Side-chain swaps in a nanobody modelled against a Streptomyces ester cyclase

The target was an ester cyclase from Streptomyces, or possibly one domain of it: MRPAGTGGDPAFSDLRFPVLAAARNDEQIWVRLRMQGRHTGAFVRYRDGALDQAIPPTGREIDFEQIHVLELRDGKVIGHEAVRDDITMLGQLGVFPPAPPTALRMVAWRVTGRASRAAAQVTAEAARAAASLGA

The starting binder was a nanobody (VHH) of 121 residues: EVQLVESGGGLVQPGGSLRLSCAASGSIFIINWMAWYRQAPGKGRELVAGILEDWGISYADSVKGRFTISRDNAKNTLYLQMNSLRPEDTAVYYCAFNGVTVDVKDGYKYWGQGTLVTVSS

Folding the sequences together gives this model.
Amino acid sequence: MRPAGTGGDPAFSDLRFPVLAAARNDEQIWVRLRMQGRHTGAFVRYRDGALDQAIPPTGREIDFEQIHVLELRDGKVIGHEAVRDDITMLGQLGVFPPAPPTALRMVAWRVTGRASRAAAQVTAEAARAAASLGA
Amino acid sequence: EVQLVESGGGLVQPGGSLRLSCAASGSIFIINWMAWYRQAPGKGRELVAGILEDWGISYADSVKGRFTISRDNAKNTLYLQMNSLRPEDTAVYYCAFNGVTVDVKDGYKYWGQGTLVTVSS
């Protein structure tokens, strides 16, 4: 089956971010929220400069918690940190622990070279983006 | 009240280059998913490129290798560098935001008013 609309789509579609709680003072804003969406595009992630994950579109839904902390000075944002429940998200995608349909798709991507080609494309796009900002 | 202001459109010959900018303002941004869409005359609006924090960058197949999306987080500004432009790239280009600010509880899609890019010989 040919996927419709997969060319150019971001890794996640139908993104929603319900806010569960928030707090602030003059120095920080804390926001607890969920990131919800559906995994309809490919994405590639690196850890320590090496390919960590190459996840083909699974069609699965994500719904996981994040906490964001914004640092303020004189009413301006000077820093932004986040803690994300990535383990829950990976479980929802069937990556950890591996679910058979997701595992089979990831293996097929590796043996056909699609994971390496997707990673190379993302790396080349990032290098061009960095050069455009510096130029 | 998020505001998106596009700039950088214009008339250019085939093979030329343009850089589009989209400045996002009007709130404190917590999650910034931003993208460029385009709409050619008589056609539907299509995704050109999108960027979501550290989740990655995506491009339409028709622009891969020619267009580069980037974001300056300090300025909350999204860019689209368009190289090797072709007549079929002629369209109104729209900036879109789908994220979270301190003023809203859910992600909202906001659209700019668009900037026209014309590529003609």
């Amino acid at each position: 089956m040919r996927p419709a609309g997969t060319g150019g789509d971001p890794a996640f579609s139908d993104l929603r971010f319900p806010v569960l709680a928030a707090a602030r003072n003059d120095e920080q804003i804390w926001v607890r929220l969920r990131m919800q969406g559906r995994h309809t595009g490919a994405f590639v992630r690196y850890r320590d400069g090496a390919l960590d994950q190459a996840i083909p579109p699974t069609g699965r839904e994500i719904d996981f918690e994040q906490i964001h902390v914004l640092e303020l000075r004189d009413g301006k944002v000077i820093g932004h940190e986040a803690v994300r429940d990535d383990i829950t998200m990976l479980g929802q995608l069937g990556v950890f622990p591996p679910a058979p349909p997701t595992a089979l798709r990831m293996v097929a991507w590796r043996v056909t070279g699609r994971a390496s080609r997707a990673a190379a494309q993302v790396t080349a796009e990032a290098a061009r983006a960095a050069a455009s900002l510096g130029a | 009240e998020v505001q998106l202001v596009e700039s950088g459109g214009g008339l250019v010959q085939p093979g030329g280059s343009l850089r589009l900018s989209c400045a996002a303002s009007g709130s404190i941004f917590i999650i910034n998913w931003m993208a460029w869409y385009r709409q050619a005359p008589g056609k539907g609006r299509e995704l050109v490129a999108g960027i979501l924090e550290d989740w990655g960058i995506s491009y339409a197949d028709s622009v891969k290798g020619r267009f580069t999306i980037s974001r300056d987080n300090a300025k909350n500004t999204l860019y689209l560098q368009m190289n090797s432009l072709r007549p079929e790239d002629t369209a109104v280009y729209y900036c879109a935001f789908n994220g979270v600010t301190v003023d809203v509880k859910d992600g909202y899609k906001y659209w700019g008013q668009g900037t026209l890019v014309t590529v003609s010989s």

The site lay mainly on the target's strands and loops. Its loops included a stretch from Gly8 to Val19, and its strands presented nonpolar residues such as Ile29, Leu33, Met35 and Phe43 alongside the polar Gln66, His68 and Arg84. Residues are numbered sequentially along each chain, not by an antibody scheme.

Nothing was tested at the bench, and every structure and effect on binding described here is a model's prediction. Each variant was made from, and compared with, the best design so far. At first this was the starting nanobody, which could not be placed on the target with confidence.

1. The first variant combined Trp33→Tyr/Asn98→Arg/Gly107→Leu, in the binder's CDR1 and CDR3, where none of the original residues had an assignable partner. With these swaps, the binder was predicted to grip the target about the same. A smaller aromatic ring, an added positive charge and a bulkier loop residue together left its placement unresolved, and the starting design was retained.

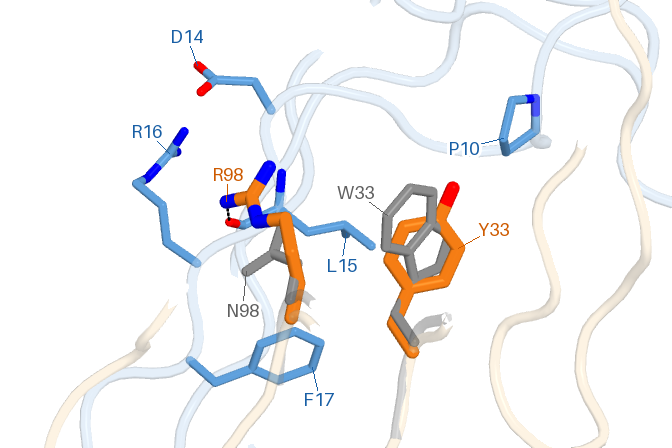
Asn98→Arg and Trp33→Tyr near target Leu15, Arg16 and Phe17, with old side chains in gray, new ones in orange and target residues in blue. Throughout, dashed lines are the polar contacts of just the one model drawn; some don't hold up in repeat predictions, and the text doesn't count them.

2. Ile31→Val/Asp54→Arg/Asn98→Asp altered a residue in each CDR, again at positions with no known contacts. Predicted affinity decreased relative to the starting design. The variant reversed one charge and introduced another, but without a dependable pose the loss could not be traced to any swap, and all were discarded.

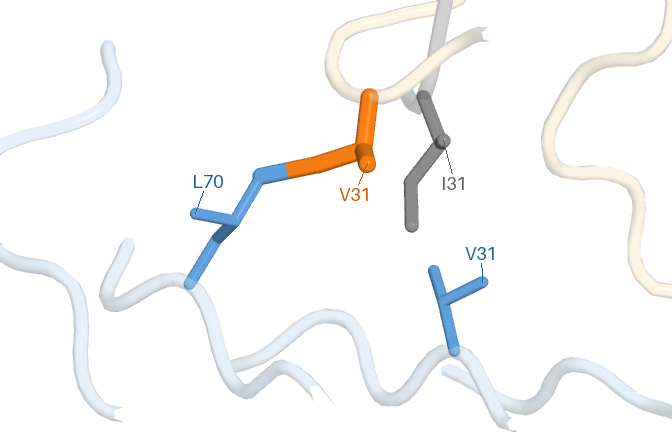
Ile31→Val near target Val31 and Leu70, with the old binder superimposed on the new pose.

3. Tyr59→His/Gly99→Leu/Val100→Ser changed one CDR2 residue and two neighbours in CDR3, whose partners were likewise undetermined. The computed verdict was that the combination destabilized binding, and it was dropped. Replacing glycine restricts a loop, and serine offers less nonpolar surface than valine, but no reliable structure showed whether either mattered.

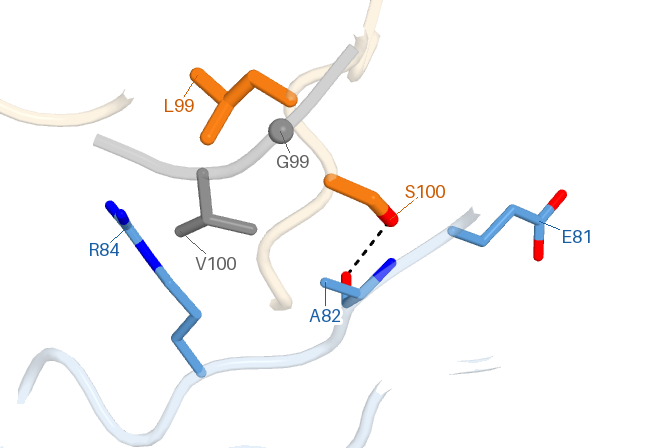
Val100→Ser and Gly99→Leu near target Glu81, Ala82 and Arg84, with the old binder overlaid on the new pose.

4. Gly107→Phe placed an aromatic ring at a CDR3 position that had neither a side chain nor an established contact. With this swap alone, the binder was expected to hold the target less well. Its placement remained uncertain, so contacts offered no explanation, and glycine was kept.

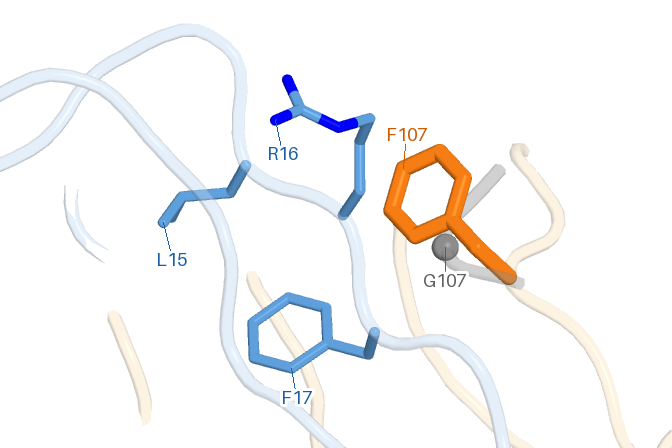
Gly107→Phe near target Leu15, Arg16 and Phe17.

5. Ile28→Met/Lys105→Gln exchanged a branched CDR1 side chain for a flexible one and removed a CDR3 charge; neither original residue had a defined partner. Predicted affinity roughly matched that of the starting design. No trustworthy binding mode emerged, and the swaps were not carried forward.

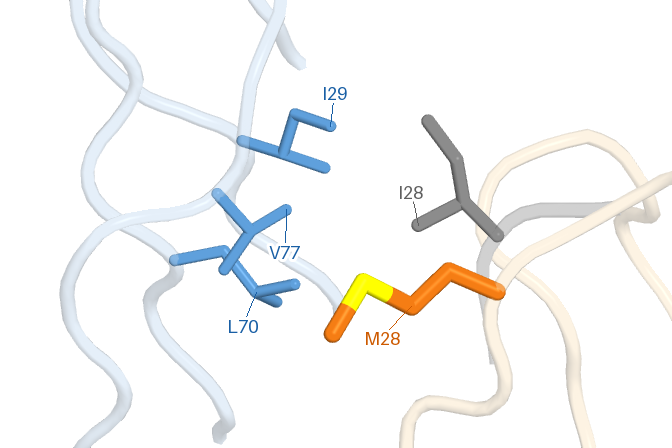
Ile28→Met near target Ile29, Leu70 and Val77.

6. Asn98→Arg was next made by itself, still with no contacts assigned to the CDR3 asparagine. The swap was computed to be neutral for binding and was set aside. A long, positively charged side chain here was apparently not enough to settle the nanobody onto the target.

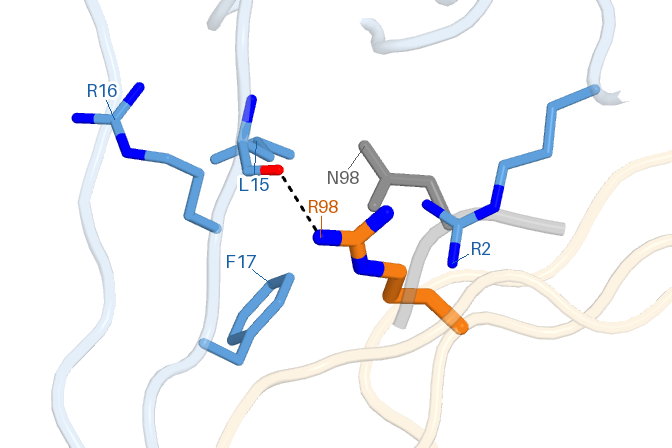
Asn98→Arg near target Leu15, Arg16 and Phe17.

7. Leu52→Met replaced a CDR2 leucine, whose surroundings were unknown, with a similarly nonpolar but unbranched residue. With methionine, the binder's predicted grip was essentially unchanged. This suited a conservative swap, although the still unresolved pose made it weak evidence of tolerance. Leucine stayed.

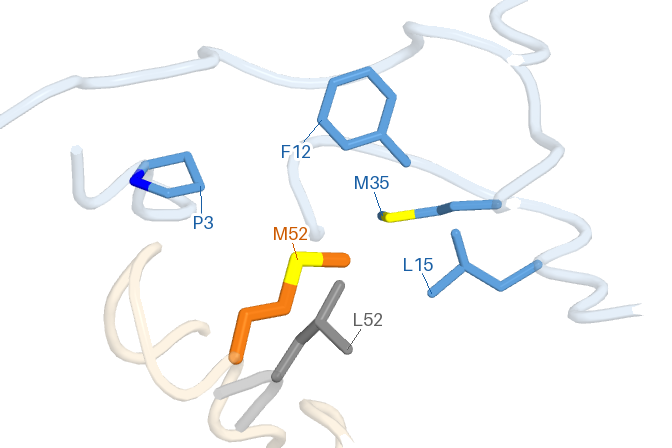
Leu52→Met near target Phe12, Leu15 and Met35.

8. Asn32→Leu exchanged a polar CDR1 amide, with no identifiable partner, for a hydrocarbon side chain of similar size. Predicted affinity increased, and the variant became the best design so far. The nanobody now adopted a credible pose, with its Leu32 resting against target Phe17 and Leu33. Burying an amide against such residues costs hydrogen bonds to water without replacing them, whereas leucine is readily buried. This probably explains how a single swap could anchor the complex.

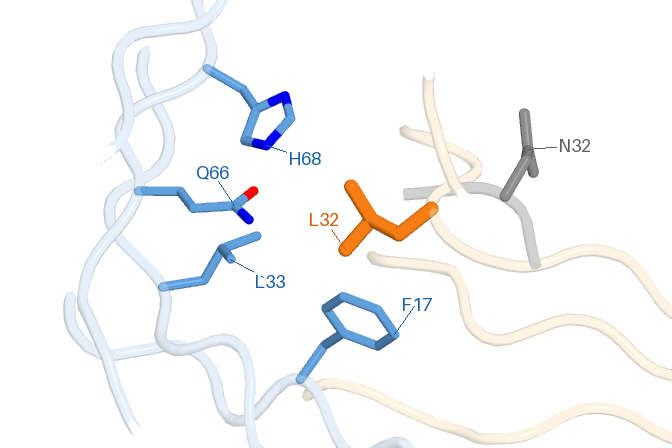
Asn32→Leu among target Phe17, Leu33, Gln66 and His68.

9. Asn98→Lys/Val104→Ser/Lys105→Glu reworked CDR3 on the Leu32 background. Binder Asn98 had lain against target Phe17, Val104 had made no persistent contact, and Lys105 had only grazed target Val19. The combination was computed to stabilize binding and became the best design so far. Lys98 kept the Phe17 contact and added a hydrogen bond to the backbone of target Leu15, while Ser104 and Glu105 had no steady partners. Elsewhere, binder Glu53 gained packing on target Met35 and binder Val100 on target Phe17, although binder Trp55 left target Met35 and Phe64. Lysine's ability to lie along a ring and still reach a backbone carbonyl may have helped, but the swaps were not separated.

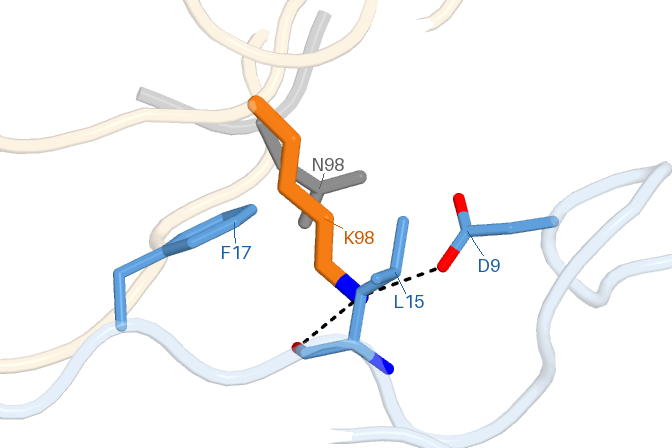
Asn98→Lys near target Asp9, Leu15 and Phe17, with the old binder superimposed on the new pose.

10. Lys98→Asn/Glu105→Arg restored the original residue at one CDR3 position and a positive charge at the other. Lys98 had engaged target Leu15 and Phe17, whereas Glu105 had lacked a regular contact. With these swaps, the binder was predicted to grip the target worse, so the previous design stood. Asn98 still touched Phe17 but made no hydrogen bond to Leu15, and binder Glu53 lost its packing on target Met35. Arg105 formed a backbone-to-backbone hydrogen bond with target Val19, which requires no particular side chain. The result was consistent with a useful role for Lys98, though the charge reversal at 105 could also have been responsible.

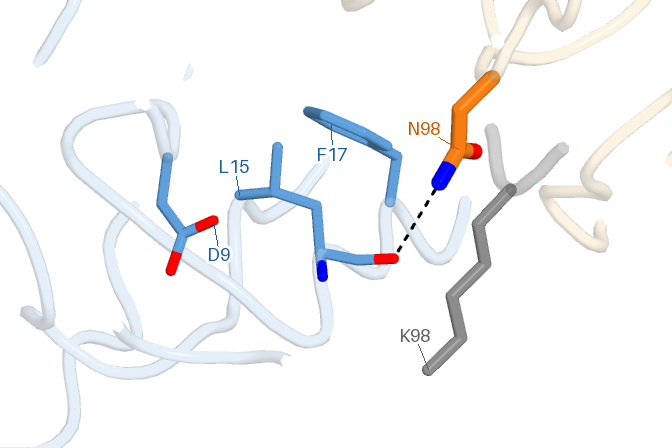
Lys98→Asn near target Asp9, Leu15 and Phe17.

11. Glu53→Ile/Ile57→Val changed two CDR2 residues. Glu53 had packed on target Met35, hydrogen-bonded to Gln66 and formed a salt bridge with Arg84; Ile57 had paired its backbone with target Val44 and leaned on Tyr46. Predicted affinity fell relative to the best design so far, and neither swap was kept. Ile53 touched target His80 and hydrogen-bonded to Arg84 through its own backbone, Val57 had no lasting contact, and binder Leu32 gained packing on target His68. Isoleucine cannot replace a carboxylate's polar interactions, and valine may have been too short to hold its place at Tyr46. Either loss could have contributed.

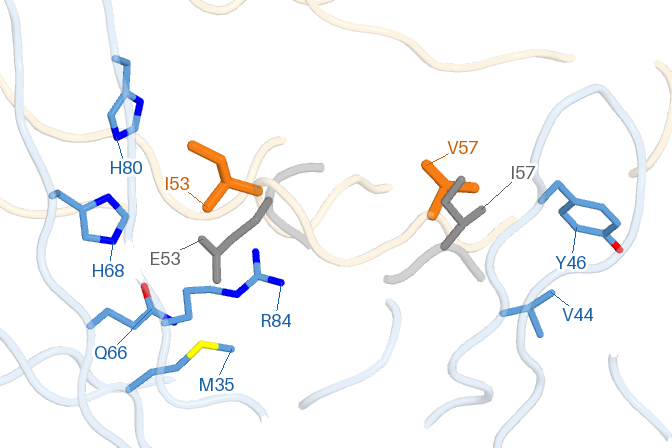
Glu53→Ile and Ile57→Val with target Met35, Val44, Tyr46, Gln66, His80 and Arg84.

12. Ile28→Tyr/Trp55→Glu/Ile57→Trp spanned CDR1 and CDR2. Ile28 had contacted target Ile29 and Val77; Trp55 had packed on target Phe43, Arg45 and Met89 and shared a backbone hydrogen bond with Tyr46; Ile57 had engaged target Val44 and Tyr46. The computed verdict was strongly destabilizing, and the variant was rejected. The pose shifted. Tyr28 added contacts with target Arg24, Leu72 and Gly75, but Glu55 retained only Phe43 and lay near the like-charged target Asp86, while Trp57 moved to target Ala126 and Ala129. Binder Leu47 left target Pro10, and binder Glu53 lost target Met35 and Gln66, although binder Ser58, Tyr59 and Thr68 found new partners. Charge repulsion at 55 and excess bulk at 57 were plausible causes, neither tested alone.

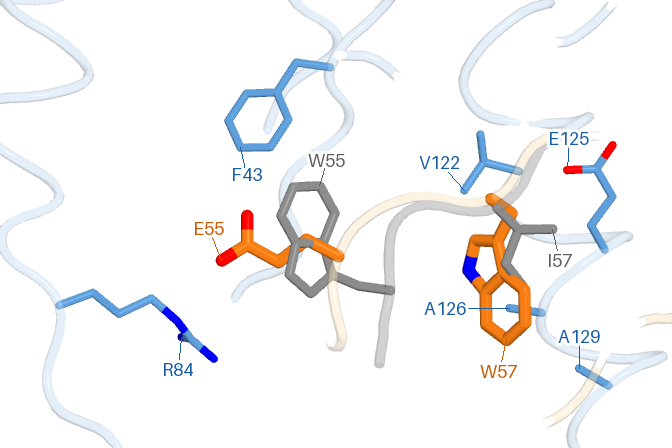
Trp55→Glu and Ile57→Trp with target Phe43, Arg84, Ala126 and Ala129, the old binder overlaid on the new pose.

13. Trp55→Ile/Lys109→Ile introduced isoleucine in both CDR2 and CDR3. Trp55 had rested on target Phe43, Arg45 and Met89, with a backbone bond to Tyr46, while Lys109 had no stable contact. With this pair, the binder was predicted to grip the target better, and it became the best design so far. Ile55 gave up Arg45 and Tyr46 but packed among target Met35, Phe43, Arg84 and Met89, and binder Leu32 regained contact with target Leu33. A compact, branched side chain may have fitted this largely nonpolar patch better than a broad indole. Ile109 had no steady partner, making position 55 the likelier source of the gain, though an indirect effect of 109 was not excluded.

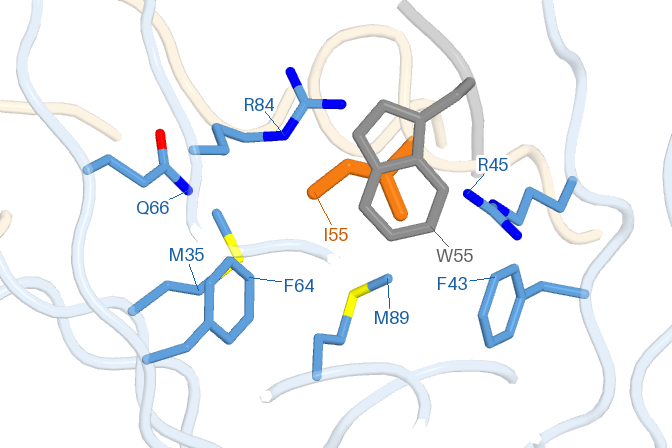
Trp55→Ile among target Met35, Phe43, Arg45, Arg84 and Met89.

14. Trp33→Glu/Ser58→Asp/Gly107→Ala altered all three CDRs. Trp33 had packed on target Leu15, Ser58 had touched target Ala11, and Gly107 had brushed target Phe17. Predicted affinity dropped sharply, and the swaps were discarded. The variant could no longer be placed reliably, so no new contacts could be assigned. Carboxylates facing the nonpolar residues of this target loop would be costly to bury, and alanine might have constrained CDR3, but the individual contributions remained unknown.

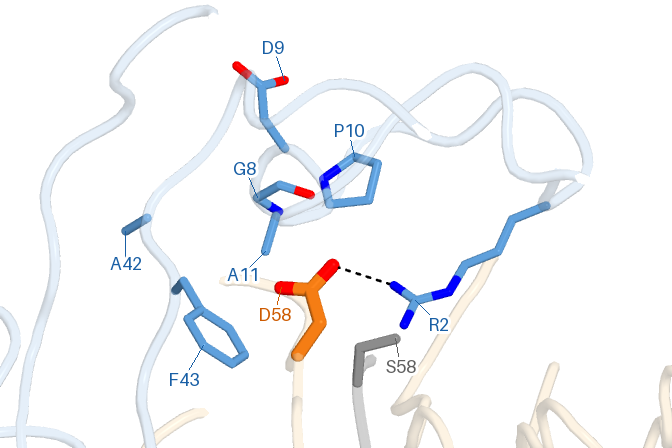
Ser58→Asp near target Asp9, Pro10, Ala11 and Phe43.

15. Leu52→Asn put an amide in place of the CDR2 leucine that packed against target Phe12, Leu15 and Met35. This single swap was computed to destabilize binding severely, and leucine was retained. The model again failed to settle on a pose. Because asparagine is close to leucine in size, polarity within a hydrophobic cluster was the likely cause. That reading also fitted the neutral result for nonpolar methionine, albeit obtained on the starting background.

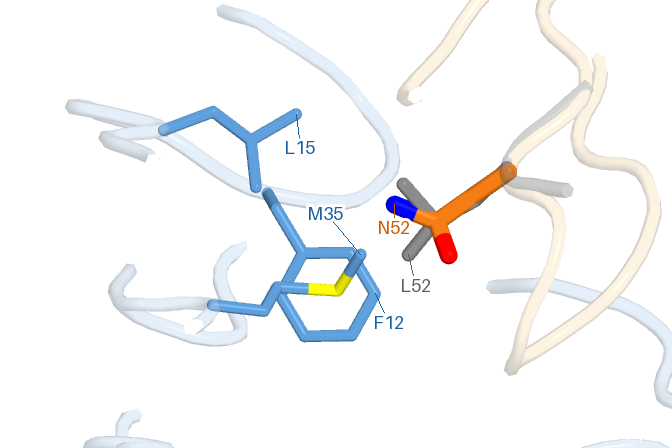
Leu52→Asn with target Phe12, Leu15 and Met35, the variant superimposed on the earlier design's pose.

The best design overall was variant 13, carrying Asn32→Leu/Trp55→Ile/Asn98→Lys/Val104→Ser/Lys105→Glu/Lys109→Ile. It was predicted to bind far better than the starting nanobody, with an interface modelled at moderate confidence.

Its sequence was: EVQLVESGGGLVQPGGSLRLSCAASGSIFIILWMAWYRQAPGKGRELVAGILEDIGISYADSVKGRFTISRDNAKNTLYLQMNSLRPEDTAVYYCAFKGVTVDSEDGYIYWGQGTLVTVSS

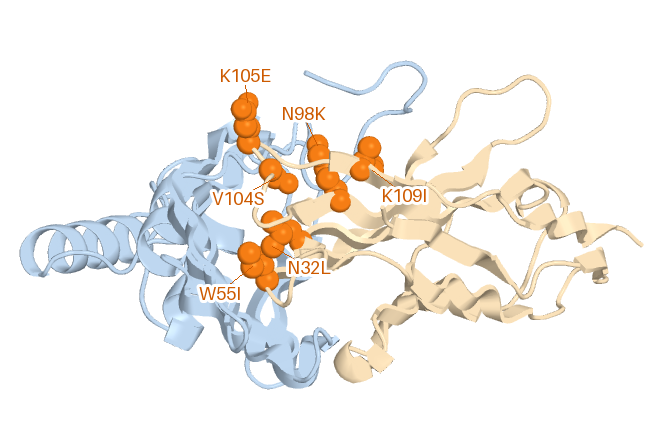
The whole final complex, with the target in pale blue, the binder in pale orange and side chains that differ from the start as orange spheres.

The predictions favored, above all, nonpolar side chains at binder position 32, against target Phe17 and Leu33, and at 52, against target Phe12, Leu15 and Met35. At each, leucine outperformed asparagine in a single swap. With less direct support, they favored a compact hydrophobe at 55 by target Phe43 and Met89, isoleucine at 57 by target Tyr46, and tryptophan at 33 on target Leu15. Binder Ile28, Ile30, Val100 and Val102 extended this packing across the target's strands and nearby loop.

The favored polar residues had specific partners. Binder Glu53 and Asp54 formed salt bridges with target Arg84, binder Asp106 paired with target Arg16, and binder Lys98 reached the backbone of target Leu15. Backbone hydrogen bonds also joined binder Ile57 to target Val44 and, in the final model, binder Glu105 to target Val19. The predictions argued most clearly against an amide at 32 or 52 and, from combined swaps only, against acids at 33, 55 or 58, removal of the acid at 53, and a smaller or much bulkier residue at 57.